The surface covered by this binder was a stretch of beta strands on the bacterial endoribonuclease YbeY, bordered by helices and loops, where glutamates lay among nonpolar and aromatic side chains. The binder, an 89-residue miniprotein, laid its first two helices across it.

Target sequence: MKLILEINNKTPQKVVKKTFLSVFGRTLDLVSMDCLKDKTIELSVALVGEEEMHSLNLQYRKKDKATDVLSFSEYETTALLCKQASTSDSEIFLGEIILCPNYIANNAHEDGEAFEYALNYIISHGILHLLGFPHGKKMFSLQRKVADMLK

Starting binder: SRQRAEQSASRLFRKILYELLRQGYIDQGQVLDLRAQHKELLKTRPPEEALREMIEAAMLESRFPSPEAYEAQRRAVEEEYRAWLAEQQ

Folding the sequences together gives this model.
Amino acid sequence: MKLILEINNKTPQKVVKKTFLSVFGRTLDLVSMDCLKDKTIELSVALVGEEEMHSLNLQYRKKDKATDVLSFSEYETTALLCKQASTSDSEIFLGEIILCPNYIANNAHEDGEAFEYALNYIISHGILHLLGFPHGKKMFSLQRKVADMLK
Amino acid sequence: SRQRAEQSASRLFRKILYELLRQGYIDQGQVLDLRAQHKELLKTRPPEEALREMIEAAMLESRFPSPEAYEAQRRAVEEEYRAWLAEQQ
Repeated sequence: MKLILEINNKTPQKVVKKTFLSVFGRTLDLVSMDCLKDKTIELSVALVGEEEMHSLNLQYRKKDKATDVLSFSEYETTALLCKQASTSDSEIFLGEIILCPNYIANNAHEDGEAFEYALNYIISHGILHLLGFPHGKKMFSLQRKVADMLK
Repeated sequence: SRQRAEQSASRLFRKILYELLRQGYIDQGQVLDLRAQHKELLKTRPPEEALREMIEAAMLESRFPSPEAYEAQRRAVEEEYRAWLAEQQ
């Protein structure tokens, strides 16, 4: 399995691509989806400020506030993703994750968590959404395991 | 096949959009909207027509700092499209 990560950072927050790739790889390994085996998996991550996140959240979720993460899946369901993977020669695009580092940092500070832990947790959350996981105990358990493994 | 052409066209269009985004010529909302428009167009148009039309739309929506920046980007995109088109035969 090969990973391709596109990062577009529009914020002053410094980030390390290797950290994002680690979360990406660990999340895929933990989920262990047969349909993605031996594929090249592509993901796009954009880091934006609170104002831009607010605008996107309003436009696409109808919520008049910023948030920590938005995910835009290429495939609406895991079944559609796997159907596409079975017909693709080598590459699968999962979709886009949009992060607001300032929002994440503020929440982490309020919760007494390290920023890096919170970031890894939220990145994994976004990836699981792109894979078609619904909100629930299984999804949150997986995100926590990934963040704990990378501590 | 048509499905393979659609996949490779989508990949090229993402590459072009991410470069425009990296250069600051479009924002993240424009990337999302243009990608959604491309997917919709692919439902009813041949992949080469949809790709060409969407590349033109992306260039039109972009804000370039100079005519030289526009021309450089136009040449790069044209070269990418021609290379892709040659692969489709």

All structures and changes in binding described here were predicted, and none was measured. Each variant was built on the best design so far, called the parent, and compared with it.

Swapping the binder's valine 31 to tyrosine greatly weakened predicted binding. In the second helix, Val31 had only grazed the target's Glu96. The tyrosine variant could not be placed reliably on the target, so its contacts offered no explanation, though crowding by the ring was plausible.

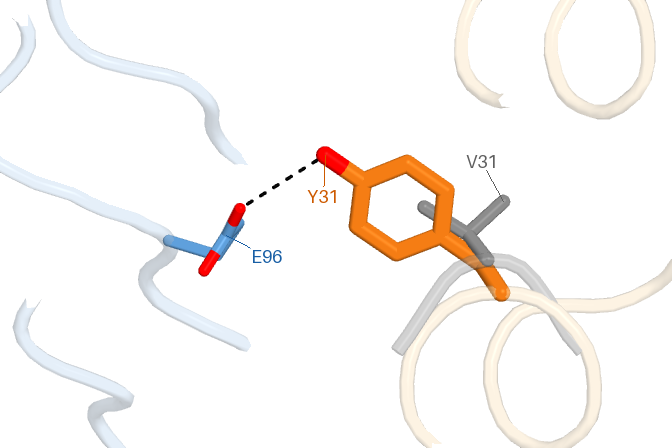
Valine 31 to tyrosine near the target's Glu96, with the old side chain gray, the new one orange and target residues blue. Here and below, any dashes link polar atoms that lie close in one sampled model; some don't hold up in repeat predictions, and the text doesn't count them.

Arginine 35 to aspartate, in the same helix, was a large predicted regression from the parent. Arg35 had formed salt bridges with the target's Glu74 and Glu96 and rested against its Phe93. Aspartate lost these and put a negative charge near Glu74, probably replacing attraction with repulsion.

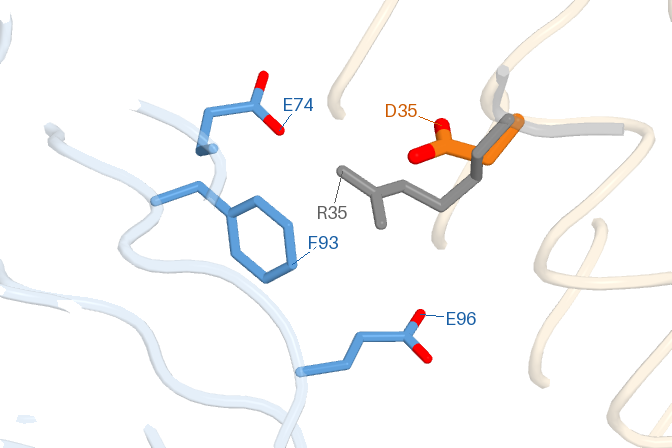
Arginine 35 to aspartate, with the target's Glu74, Phe93 and Glu96.

With glutamine 7 swapped to valine, modelled binding appeared unaffected. Gln7, in the first helix, had brushed the target's Gln84 and Ser88, and valine brushed only Gln84. There seemed little to lose at this edge, and the parent was kept.

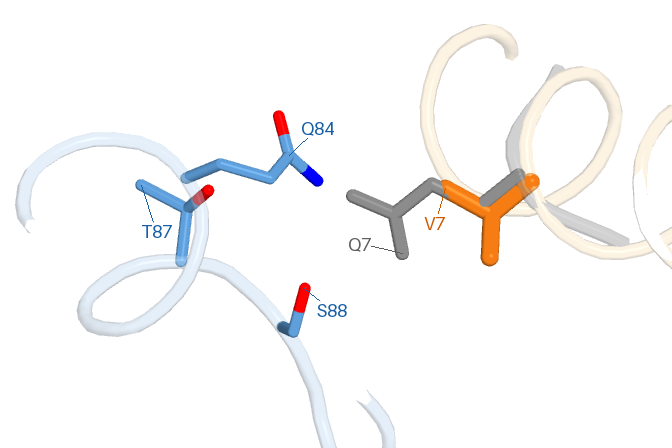
Glutamine 7 to valine, with the target's Gln84, Thr87 and Ser88.

For arginine 35 to tyrosine, computed binding deteriorated sharply, and no dependable pose emerged. A neutral ring could not replace the binder's salt bridges to the target's Glu74 and Glu96, suggesting that merely avoiding a negative charge was not enough.

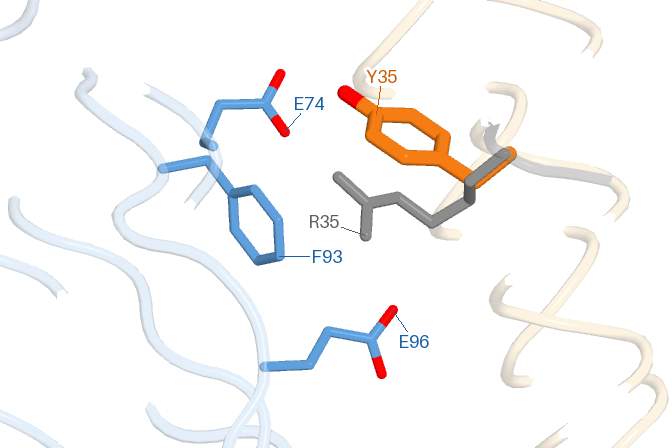
Arginine 35 to tyrosine, laid onto the parent's pose, with the target's Glu74, Phe93 and Glu96.

The arginine 14 to lysine variant was predicted to bind far worse. From the first helix, Arg14 had paired with the target's Glu42 and leaned on its Phe93. Lysine preserved the charge, yet the complex could not be modelled with confidence. Arginine's longer reach and flat, hydrogen-bonding tip may have been needed.

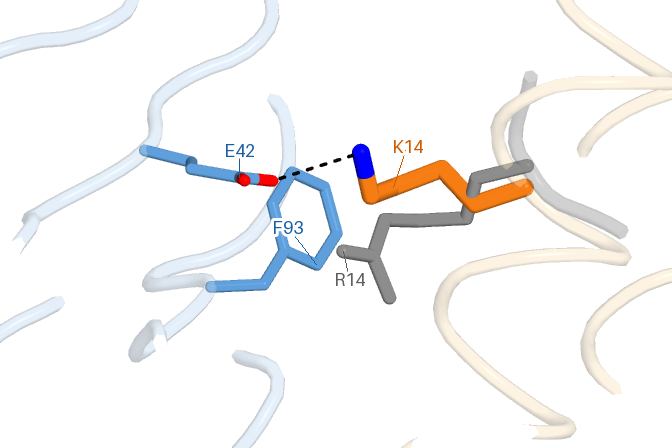
Arginine 14 to lysine, with the target's Glu42 and Phe93.

Swapping aspartate 27 to serine strengthened predicted binding. In the loop between the binder's first two helices, Asp27 had lightly touched the target's Lys10 and Glu52, while serine touched only Glu52. No new bond explained the gain, but removing a negative charge near that glutamate may have helped. Ser27 was carried forward.

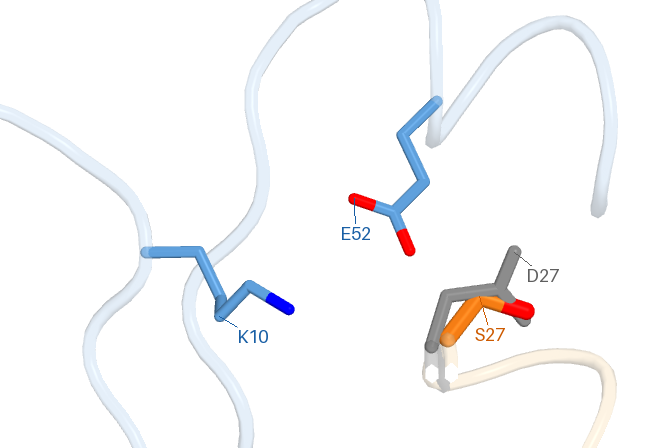
Aspartate 27 to serine, with the target's Lys10 and Glu52.

Glutamine 7 to arginine, together with arginine 35 to lysine, was a predicted step back. Arg7 gained a salt bridge to the target's Asp89, and the binder's Leu21 picked up contacts with the target's Lys10. Lys35 kept the bridge to Glu96 but lost Glu74 and Phe93. That loss was a plausible cause, although the two swaps were not tested apart.

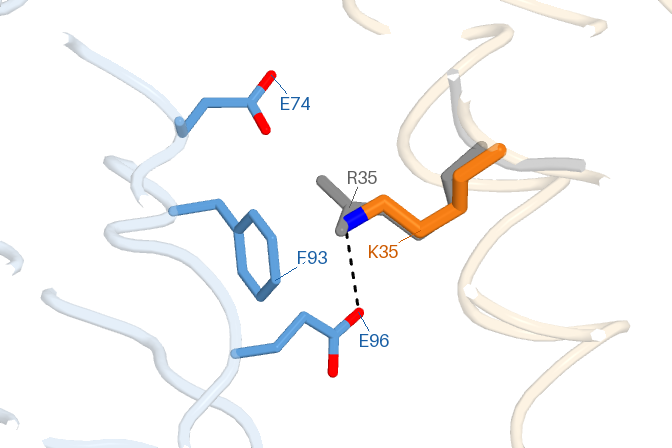
Arginine 35 to lysine, with the target's Glu74, Phe93 and Glu96.

With valine 31 swapped to phenylalanine, modelled binding appeared diminished. The ring pressed against the target's Glu96, and the binder's Gln28 lost its hydrogen bond to that residue. Together with the tyrosine result, this suggested that an aromatic ring fitted poorly beside the carboxylate.

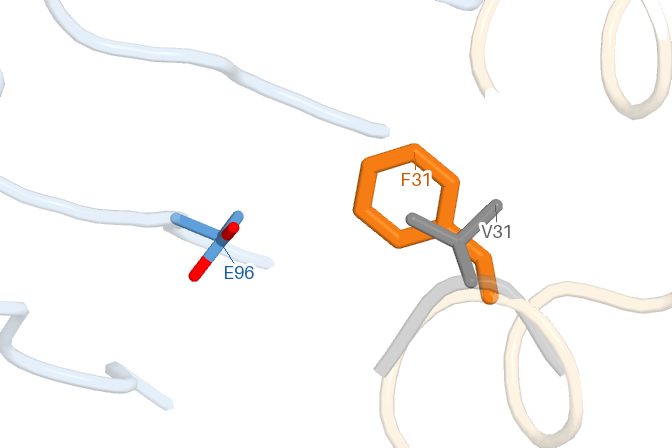
Valine 31 to phenylalanine, with the target's Glu96.

For glutamine 28 to isoleucine, computed binding improved. Gln28, in the second helix, had lain against the target's Ala46 and Ile98, with a hydrogen bond to Glu96 and a backbone one to Glu52. Isoleucine gave up the Glu96 bond but nestled among Ala46, Leu56 and Ile98. A hydrocarbon side chain probably suited this nonpolar patch better than an amide, and Ile28 joined the parent.

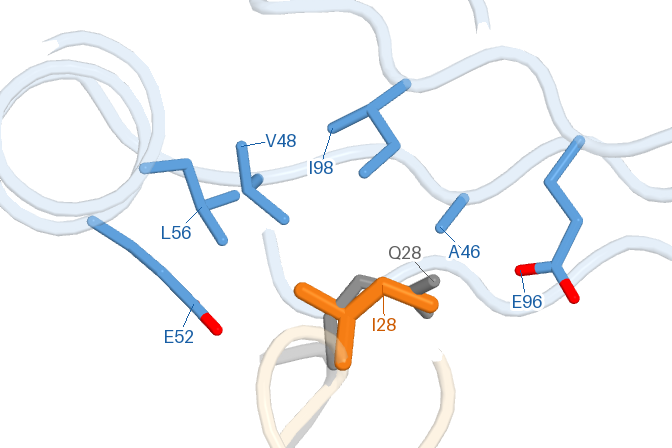
Glutamine 28 to isoleucine, with the target's Ala46, Val48, Glu52, Leu56, Glu96 and Ile98.

The variant combining glutamine 7 to asparagine with leucine 21 to tryptophan was predicted to bind better. Position 7 lost the hydrogen bond it had by then formed to the target's Ser88, and only skimmed Glu91. Leu21, in the first helix, had lain against the target's Asn8; tryptophan also reached Lys10, Val48 and Glu52, hydrogen bonding to Glu52 and, through backbone, to Lys10.

Elsewhere, the binder's Arg11 and Arg14 gained salt bridges to the target's Glu42 and Glu6, respectively, while a few packing contacts shifted. The pairing left the credit unresolved, and both swaps were carried forward.

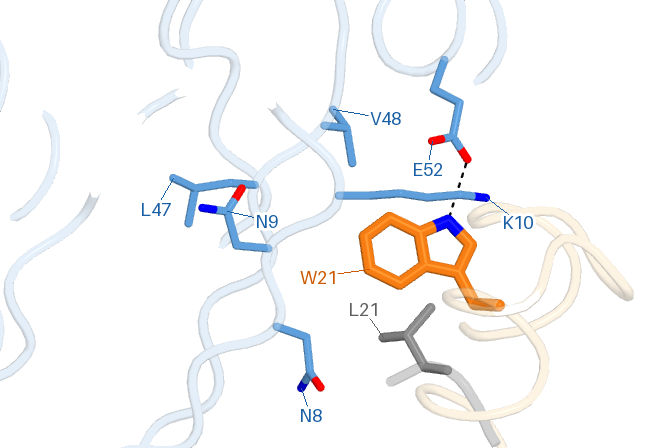
Leucine 21 to tryptophan, with target residues including Asn8, Lys10, Val48 and Glu52.

Swapping arginine 22 to tyrosine preserved predicted binding. In this parent, Arg22 of the first helix made only glancing contact with the target's Lys10, and tyrosine made similarly faint contact with Asn9 and Lys10. Neither seemed to contribute much, and arginine stayed.

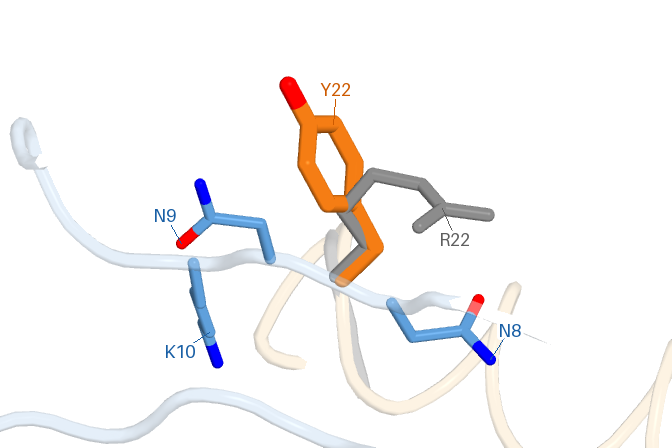
Arginine 22 to tyrosine, with the target's Asn8, Asn9 and Lys10.

Tyrosine 18 to serine, paired with arginine 22 to serine, was a large predicted regression. From the first helix, Tyr18 had covered the target's Asn8 and Ala46 and hydrogen bonded to Glu96. Ser18 managed only a hydrogen bond to Asn8, while position 22 remained marginal.

Despite gains elsewhere, the binder's Arg14 lost the target's Glu6, and its Leu32 lost Leu56 and Glu96. Removing the tyrosine ring seemed the likelier cause, though no variant isolated it.

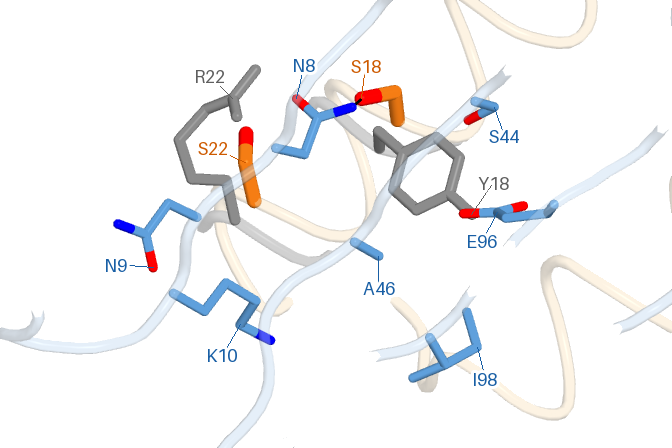
Tyrosine 18 to serine and arginine 22 to serine, with target residues including Asn8, Lys10, Ala46 and Glu96.

With tryptophan 21 swapped to tyrosine, modelled binding appeared reduced. Tyrosine retained the target's Asn8 and Lys10 but no longer engaged Val48 or Glu52. The binder's Tyr18 changed partners, and its Arg14 lost the bridge to the target's Glu6. A single ring apparently could not span the site as the indole had.

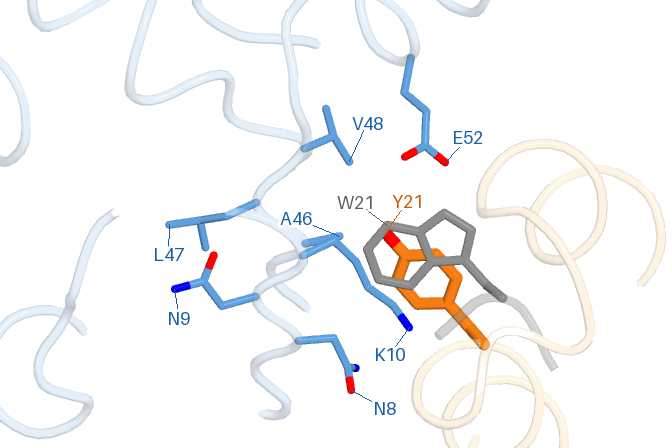
Tryptophan 21 to tyrosine, with target residues including Asn8, Lys10, Val48 and Glu52.

For aspartate 33 to isoleucine, computed binding remained about the same. Asp33, in the second helix, had hydrogen bonded to the target's Gln59 and Tyr60, which isoleucine merely brushed. Those bonds may have been worth little, or been offset by a new one from the binder's Ser1 to the target's Asp89. The swap was not kept.

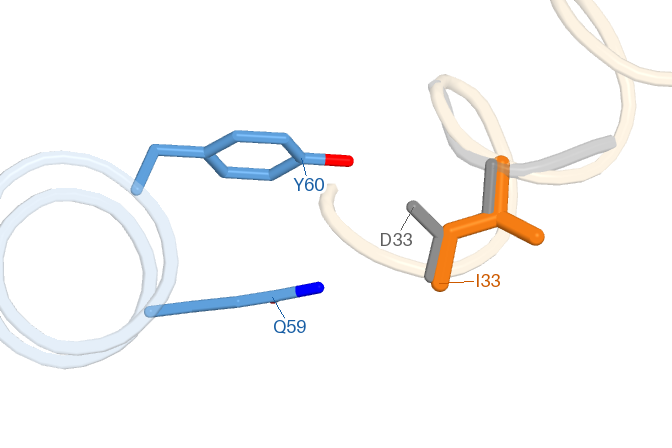
Aspartate 33 to isoleucine, with the target's Gln59 and Tyr60.

The tryptophan 21 to isoleucine variant was predicted to bind far worse. Of tryptophan's partners on the target, only Asn8 remained, and the binder's Arg11 and Arg14 lost their bridges to Glu42 and Glu6. The decline from tryptophan through tyrosine to isoleucine suggested that this site rewarded a broad ring able to donate a hydrogen bond.

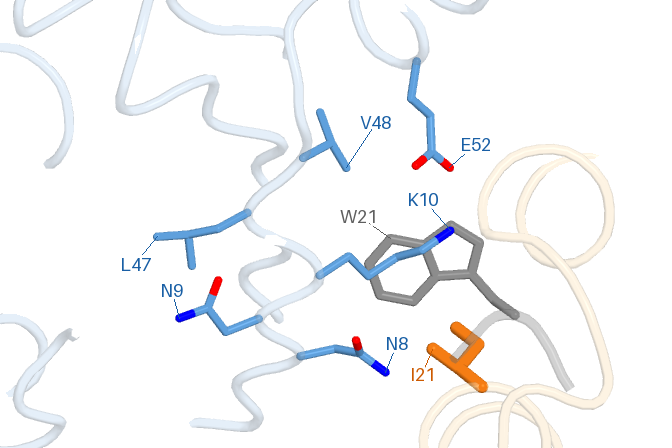
Tryptophan 21 to isoleucine, with target residues including Asn8, Lys10, Val48 and Glu52.

Swapping arginine 14 to isoleucine greatly weakened predicted binding. Isoleucine still lay against the target's Phe93, but both salt bridges, to Glu6 and Glu42, disappeared, as did the backbone hydrogen bond between the binder's Ile28 and the target's Glu52. With lysine also faring poorly, neither packing nor charge alone seemed sufficient here.

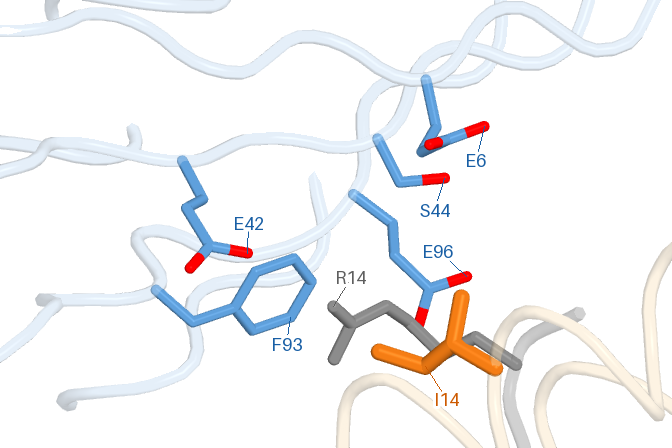
Arginine 14 to isoleucine, with target residues including Glu6, Glu42 and Phe93.

The best design overall carried glutamine 7 to asparagine, leucine 21 to tryptophan, aspartate 27 to serine and glutamine 28 to isoleucine. It was predicted to bind far better than the starting binder, with a confidently modelled interface.

Final binder: SRQRAENSASRLFRKILYELWRQGYISIGQVLDLRAQHKELLKTRPPEEALREMIEAAMLESRFPSPEAYEAQRRAVEEEYRAWLAEQQ

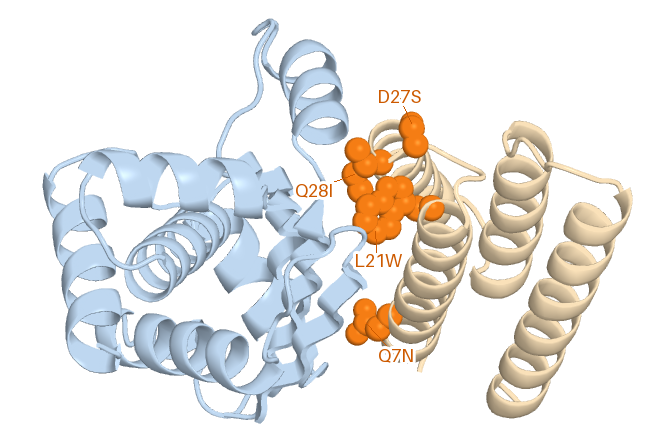
The whole final complex, with the target pale blue, the binder pale orange and the side chains that differ from the start as orange spheres.

For this target, the predictions favored arginines able to engage pairs of glutamates: the binder's Arg14 for the target's Glu6 and Glu42, and its Arg35 for Glu74 and Glu96. They also favored tryptophan at binder position 21, spanning the target's Asn8, Lys10, Val48 and Glu52, a nonpolar isoleucine at 28 against Leu56 and Ile98, and neutral serine over aspartate at 27. Tyrosine at binder position 18 looked worth keeping, on less direct evidence. The binder's Arg11, Leu32 and Lys39 also contacted the target but were never varied, while positions 7, 22 and 33 each tolerated a single swap without gain.

The models argued against aromatic rings at binder position 31, smaller side chains at 21, and acidic or neutral replacements for the arginines at 14 and 35. Even lysine was a poor predicted substitute at 14, and possibly at 35.